Shaping a minibinder for a TonB C-terminal domain-containing protein

How can a small protein hold a surface that is part helix and part strand, with oily side chains scattered among charged ones? Covering the oily groups is favorable, but any polar group buried along the way gives up water and needs a new partner. This is the problem posed by our target, a TonB C-terminal domain-containing protein from Flavobacteriaceae.

Target sequence: MKIPLSILFLLFITTSCQFFETEKISTETFYEEELKTINWNDVDQYPVFASCEQFSDKNEQRDCFSRELISSLSQAAWDSAIGLHQELHDTIWLRIDVSETAELKVREIQIDSALMRTYPLMKQALLDRIDSVKLIAPAYKRGIPVRTEFSLPIVVETESL

Starting binder, 84 residues: MSLEEFKEEIRKLAIKLAEKARENGGKLSKEDAEYFQKKFRELAKKFKKKNKSNKKYPLYYFYVFFKVSKDGKVILHIIYVAPQ

Backbone model:
Amino acid sequence: MKIPLSILFLLFITTSCQFFETEKISTETFYEEELKTINWNDVDQYPVFASCEQFSDKNEQRDCFSRELISSLSQAAWDSAIGLHQELHDTIWLRIDVSETAELKVREIQIDSALMRTYPLMKQALLDRIDSVKLIAPAYKRGIPVRTEFSLPIVVETESL
Amino acid sequence: MSLEEFKEEIRKLAIKLAEKARENGGKLSKEDAEYFQKKFRELAKKFKKKNKSNKKYPLYYFYVFFKVSKDGKVILHIIYVAPQ
């Protein structure tokens, strides 16, 4: 069977990645007093992405939900910055809502006008990513599906080296 | 290790990556890519360990992305979430 040269070339290109995704730095929440200041809803089960279905422990569910959501948003921010070389340091605040029917919504996005001018597609890329991710379950409290809300400050720093 | 110290260590490592990419026409070999990815992971583990023992406000998630342009520049993207 003869494999087209263009397909073999594409396979080599995909294995010769020109950018890295380094390991996520997940800081464990080791300071219980500081954990109490984090404004997570008090729920028995957190919202579930399909990739997190194996977890039944509350803390593992929260960590998996947070990891998957932030990974998706980080990838969208990166994809929207491809081809742009301007240096920037800024913070995007997302207030995110998960309904009782497992629908993700952005209730508020605060993004500075300088960032909007530098990366004009980034806001829409983040909003589109939220609309495209799918949950298989909402949060639960006492066996009842409940709404949850939380805020994510996403810091974007770019530097030309 | 403070967040600012960690960012500086990231920057130092990214400069070495940029030098290597410039030597190779704006690309990294698979071996070099794996080497730098390992080094960034080691640095991330060190930062996590130090902040755990220092009782500072934790970073929940931290992503570092690199892009090598055709002219050999390395664009460093740092995306992270921290409690406020």

Every structure and binding outcome here is computed, and none is measured. Each variant is built on and compared with the best design so far, called the reference. Initially that is the starting binder, which has no reliably modelled placement on the target.

What does I79V do in the binder's second strand? Prediction: affinity rises, and this variant becomes the reference. The binder now has a defined placement, with V79 against target S74. Valine keeps the branching that suits a strand, and its smaller size may fit better beside the target helix.

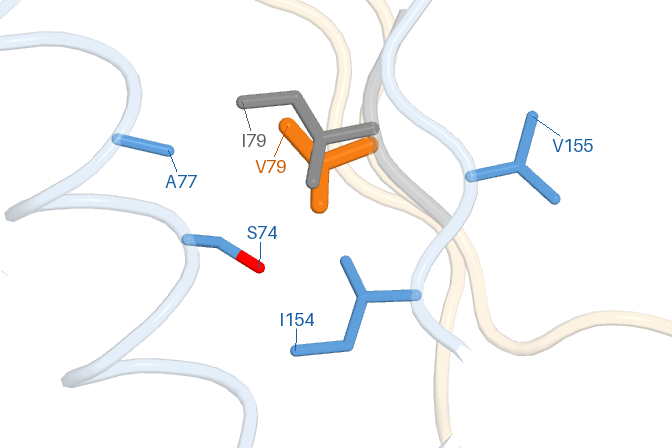
Binder I79V with target S74, A77, I154 and V155; close-ups show old side chains in gray, new ones in orange and target residues in blue. Throughout, dashed lines are the polar contacts of just the one model drawn; the text counts only contacts that most of the models share.

What follows from Y61A, in a binder loop? Prediction: the variant binds worse and is dropped. Alanine still touches target I70, as tyrosine did, but the binder shifts and its H77 meets target T158. A methyl group probably covers I70 less well than a ring.

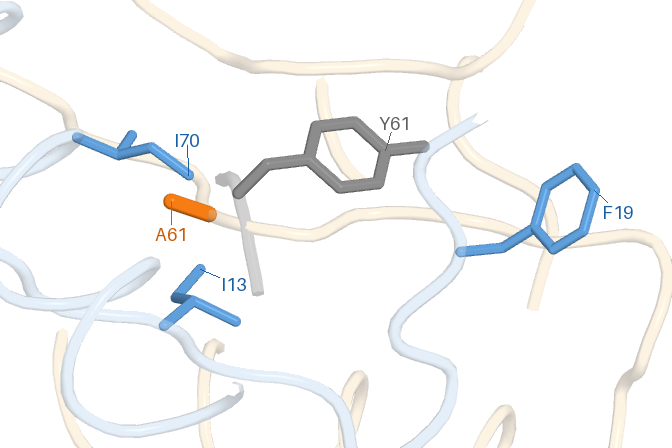
Binder Y61A with target I13, F19 and I70.

How does A44S fare in the binder's second helix? Prediction: affinity is lower. A44 had no consistent target contact. In the shifted complex, S44 touches target F30 and binder P83 reaches target T37. These gains do not explain the loss, though serine is less favorable in a helix than alanine.

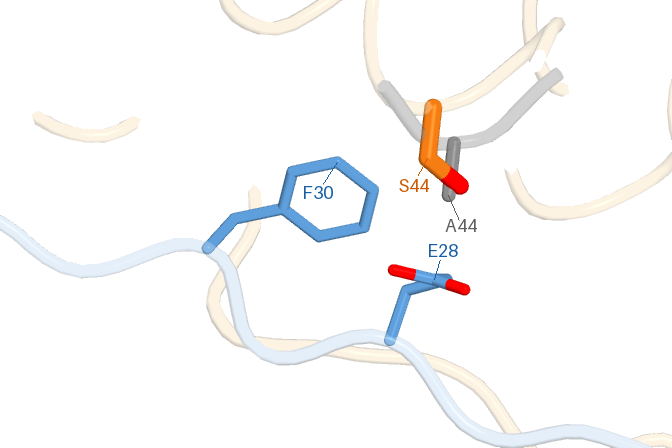
Binder A44S with target E28 and F30.

And A44K, at the same position? Prediction: binding is severely impaired. The binder can no longer be placed reliably. Both replacements are larger and more polar than alanine, suggesting that this position prefers a small, nonpolar residue. A44 stays.

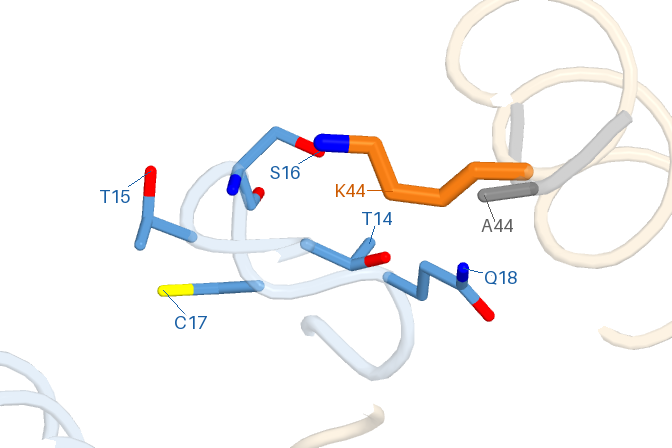
Binder A44K with target T14, T15, S16, C17 and Q18.

What about Y61R in the binder loop? Prediction: the mutation is harmful. Arginine keeps the contact with target I70 but also lies against target R67, bringing two positive charges together. The binder shifts, its Q84 gaining target P153 while its Y80 loses packing against target E157. Repulsion may add to the cost of removing the ring, and Y61 is retained.

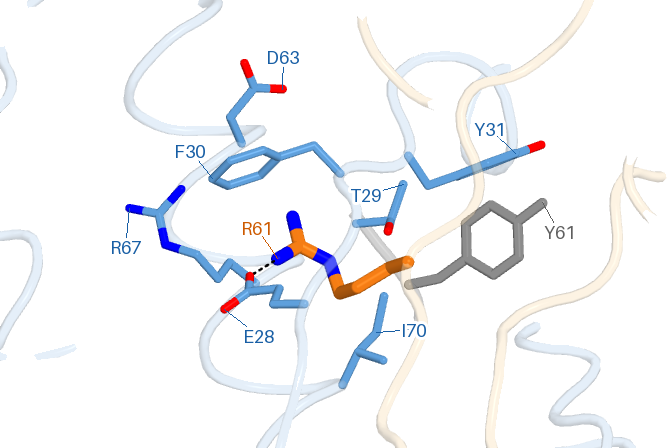
Binder Y61R with target residues including D63, R67 and I70.

Suppose the binder takes F40L and F47Q in its second helix, together with Y61F? Prediction: affinity falls sharply, with no dependable placement. Of the original residues, only Y61 had a steady contact, with target I70. The two phenylalanines may support the binder's own fold, but the three effects cannot be separated.

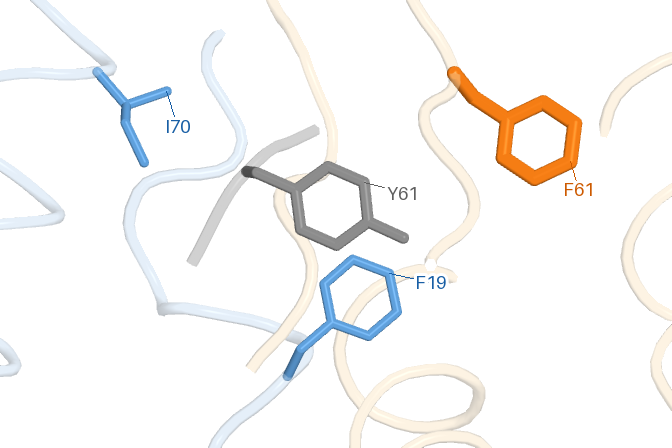
Binder Y61F with target F19 and I70.

What happens with K55N in a binder loop, plus K73Y and I75N in the second strand? Prediction: this variant binds far worse and has no clear position on the target. In the reference, K55 makes no regular contact, K73 grazes target L161, and I75 rests against target H85 and S160. Making I75 polar could weaken that packing, although it is not tested alone.

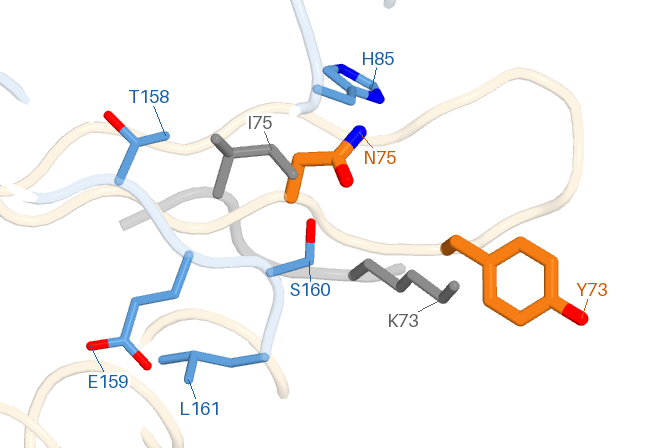
Binder I75N and K73Y with target H85, T158, E159, S160 and L161.

How do binder F47H, Y57V and V74L act together? Prediction: they are very harmful, leaving the complex unresolved. F47 in the second helix and Y57 in a loop had no lasting target contacts, whereas V74 lay against target L161 and shared a backbone hydrogen bond with it. Leucine favors strands less than valine does, which is one possible cause among several.

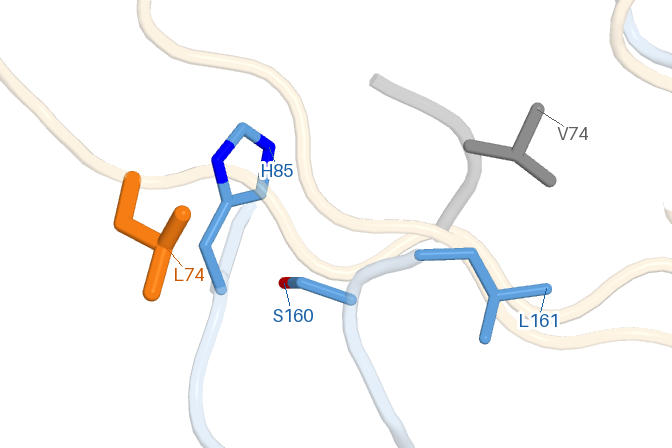
Binder V74L with target H85, S160 and L161.

What if both binder strands change, through F65M, L76F and I78V? Prediction: affinity is much lower, and no reliable complex emerges. F65 had touched target L11, S74, Q75 and W78. L76 had touched target L161, and the backbones of L76 and I78 had bonded to target E159 and E157, respectively. All three replacements remain hydrophobic, so shape may matter as well as oiliness.

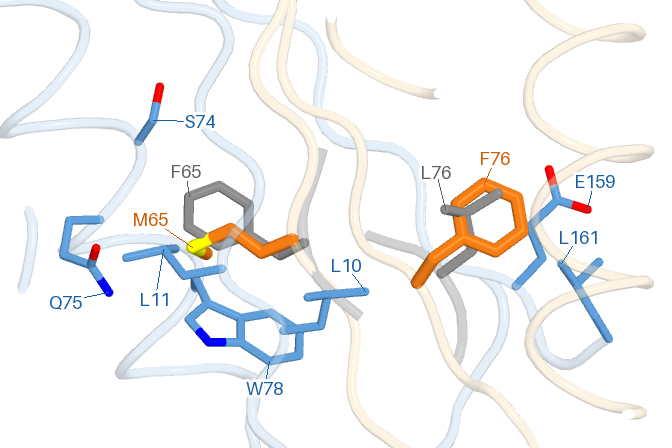
Binder F65M and L76F with target residues including S74, Q75, W78, E159 and L161.

What comes of the binder loop mutations Y57H, P58E and F62N? Prediction: binding suffers greatly, and the placement becomes uncertain. None of the original residues touched the target consistently, so contacts offer no explanation. Losing a rigid proline and making two aromatic positions more polar might disturb the loop itself.

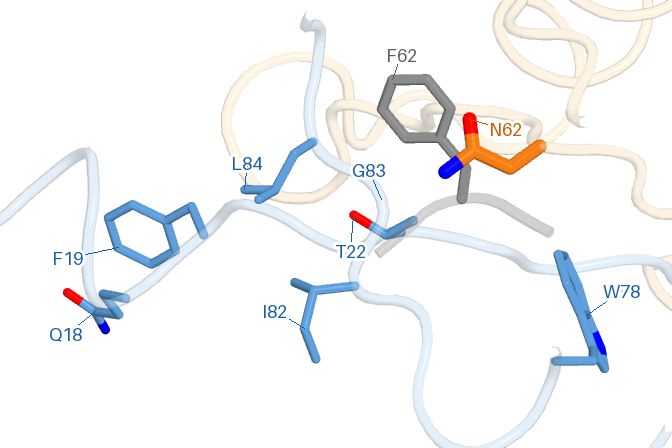
Binder F62N with target residues including Q18, F19 and W78.

Does F62L alone behave differently? Prediction: it too binds much worse, without a trustworthy placement. Here one mutation is responsible, although F62 had no steady target partner. The ring may help organize the binder in a way that leucine cannot, and it stays.

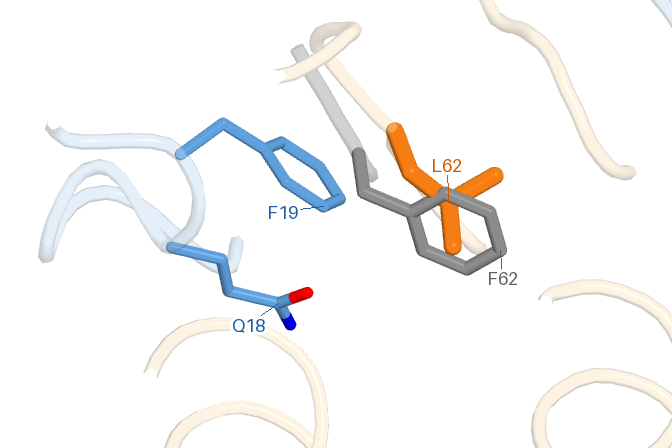
Binder F62L with target Q18 and F19.

Where does the combination of binder K48E, Y61F and V68S lead? Prediction: affinity drops steeply, and no convincing complex forms. K48 in the second helix and V68 in the first strand had no stable target contacts, while Y61 touched target I70. Both variants containing Y61F fare badly, but each has other mutations, so the missing hydroxyl cannot be singled out.

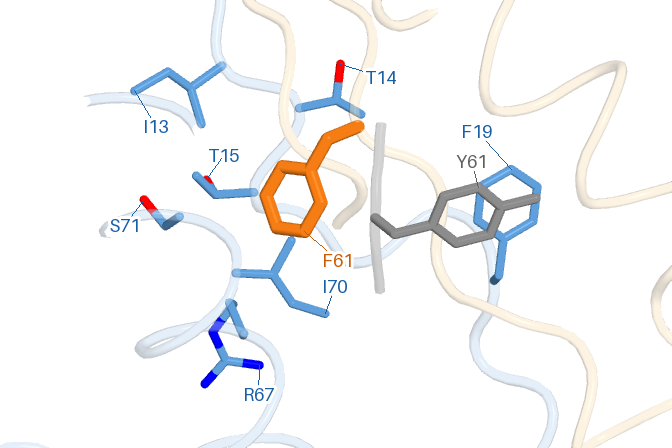
Binder Y61F with target residues including R67, I70 and S71.

What is the effect of A82N, just past the binder's second strand? Prediction: it strongly impairs binding, and the binder loses its defined position. A82 had nestled against target P153 and formed a backbone hydrogen bond with it. A larger, polar side chain may not fit so close an approach. The reference still carries only I79V.

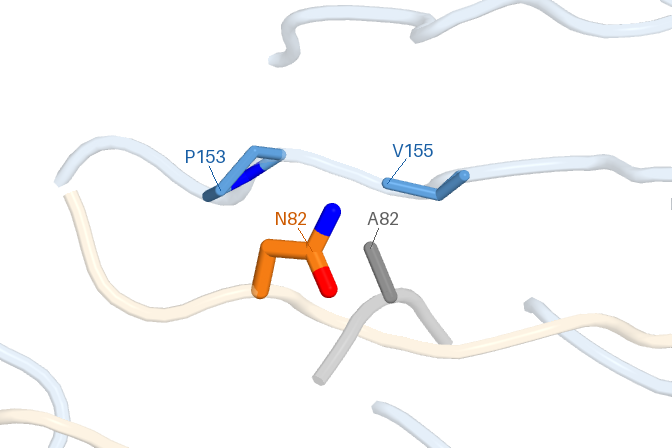
Binder A82N with target P153 and V155.

How about H77M, in the middle of the binder's second strand? Prediction: binding improves, and this variant becomes the reference. Histidine touched target W78 and hydrogen-bonded to T158. Methionine gives up that bond but lies against target A77, W78, V156 and T158, so a flexible, nonpolar chain seems to suit this largely oily recess. As the binder shifts, its Q84 gains target P153 and its L76 loses target L161.

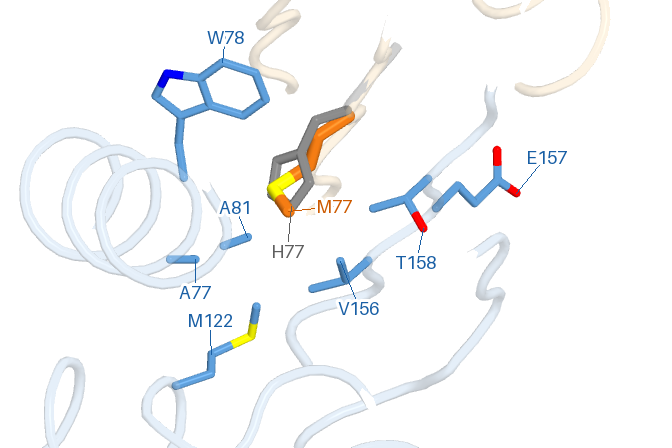
Binder H77M with target residues including A77, W78, V156 and T158.

What does reversing a charge in that strand with K73E achieve? Prediction: affinity is about the same, and the mutation is not carried forward. Lysine only brushed target L161. Glutamate hydrogen-bonds to target S160, and a shift returns binder L76 to target L161. The new bond may merely replace one with water.

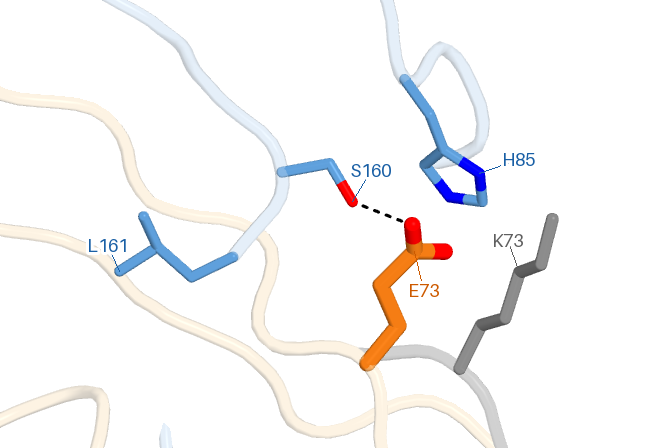
Binder K73E with target H85, S160 and L161.

What results from A14H in the binder's first helix, L59G in a loop and F65N in the first strand? Prediction: affinity is far higher, making this the reference. Unlike alanine, H14 reaches target E159, S160 and L161. G59 gives up leucine's faint contacts with target D63 and S66, and N65 keeps target W78 while releasing S74 and Q75.

The binder also repositions. Its A18 meets target L161, its I75 leaves target H85, and its Y63 moves off target I70 and S71 to lie against Q75 and hydrogen-bond with it. The new helix contacts and the rearrangement could both contribute, but no single mutation can take the credit.

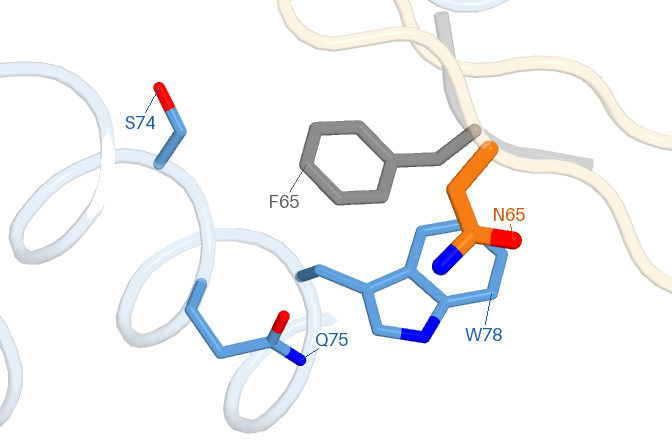
Binder F65N with target S74, Q75 and W78.

The best design overall therefore carries A14H, L59G, F65N, H77M and I79V. It is predicted to bind far better than the start, with a confidently modelled interface.

Final binder: MSLEEFKEEIRKLHIKLAEKARENGGKLSKEDAEYFQKKFRELAKKFKKKNKSNKKYPGYYFYVNFKVSKDGKVILMIVYVAPQ

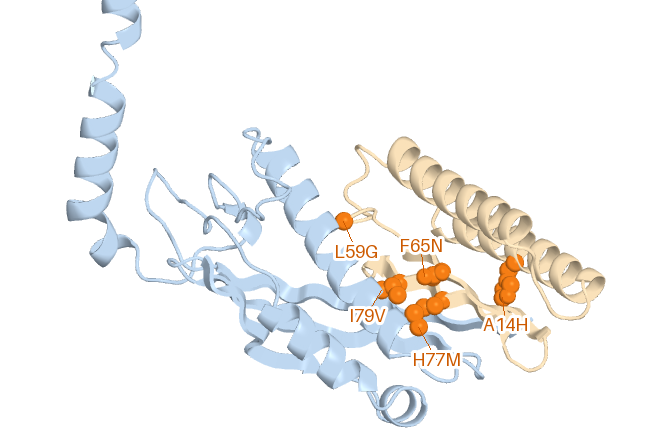
The final complex, with the target in pale blue, the binder in pale orange and side chains that differ from the start as orange spheres.

What does this target want? The predictions favor a binder that pairs with its strand, through backbone hydrogen bonds from binder V74, L76, I78, Y80 and A82 to target L161, E159, E157, V155 and P153, respectively. They favor nonpolar side chains along that strand: a flexible M77 against target W78 and V156, a compact V79 against target S74 and V156, and V81 against target I70, L152 and P153.

Around this core, the modelled binder covers the target helix with aromatic Y61 at I70 and Y63 at S74, Q75 and W78. Its first helix brings H14 and A18 to target L161, while the positive K7 and R11 form salt bridges with target E157 and E159.

The predictions favor keeping alanine at binder positions 44 and 82, tyrosine at 61 and phenylalanine at 62, even though A44 and F62 make no steady target contact. They argue against larger, polar replacements for those alanines and against adding positive charge beside target R67, which already has binder K48 nearby.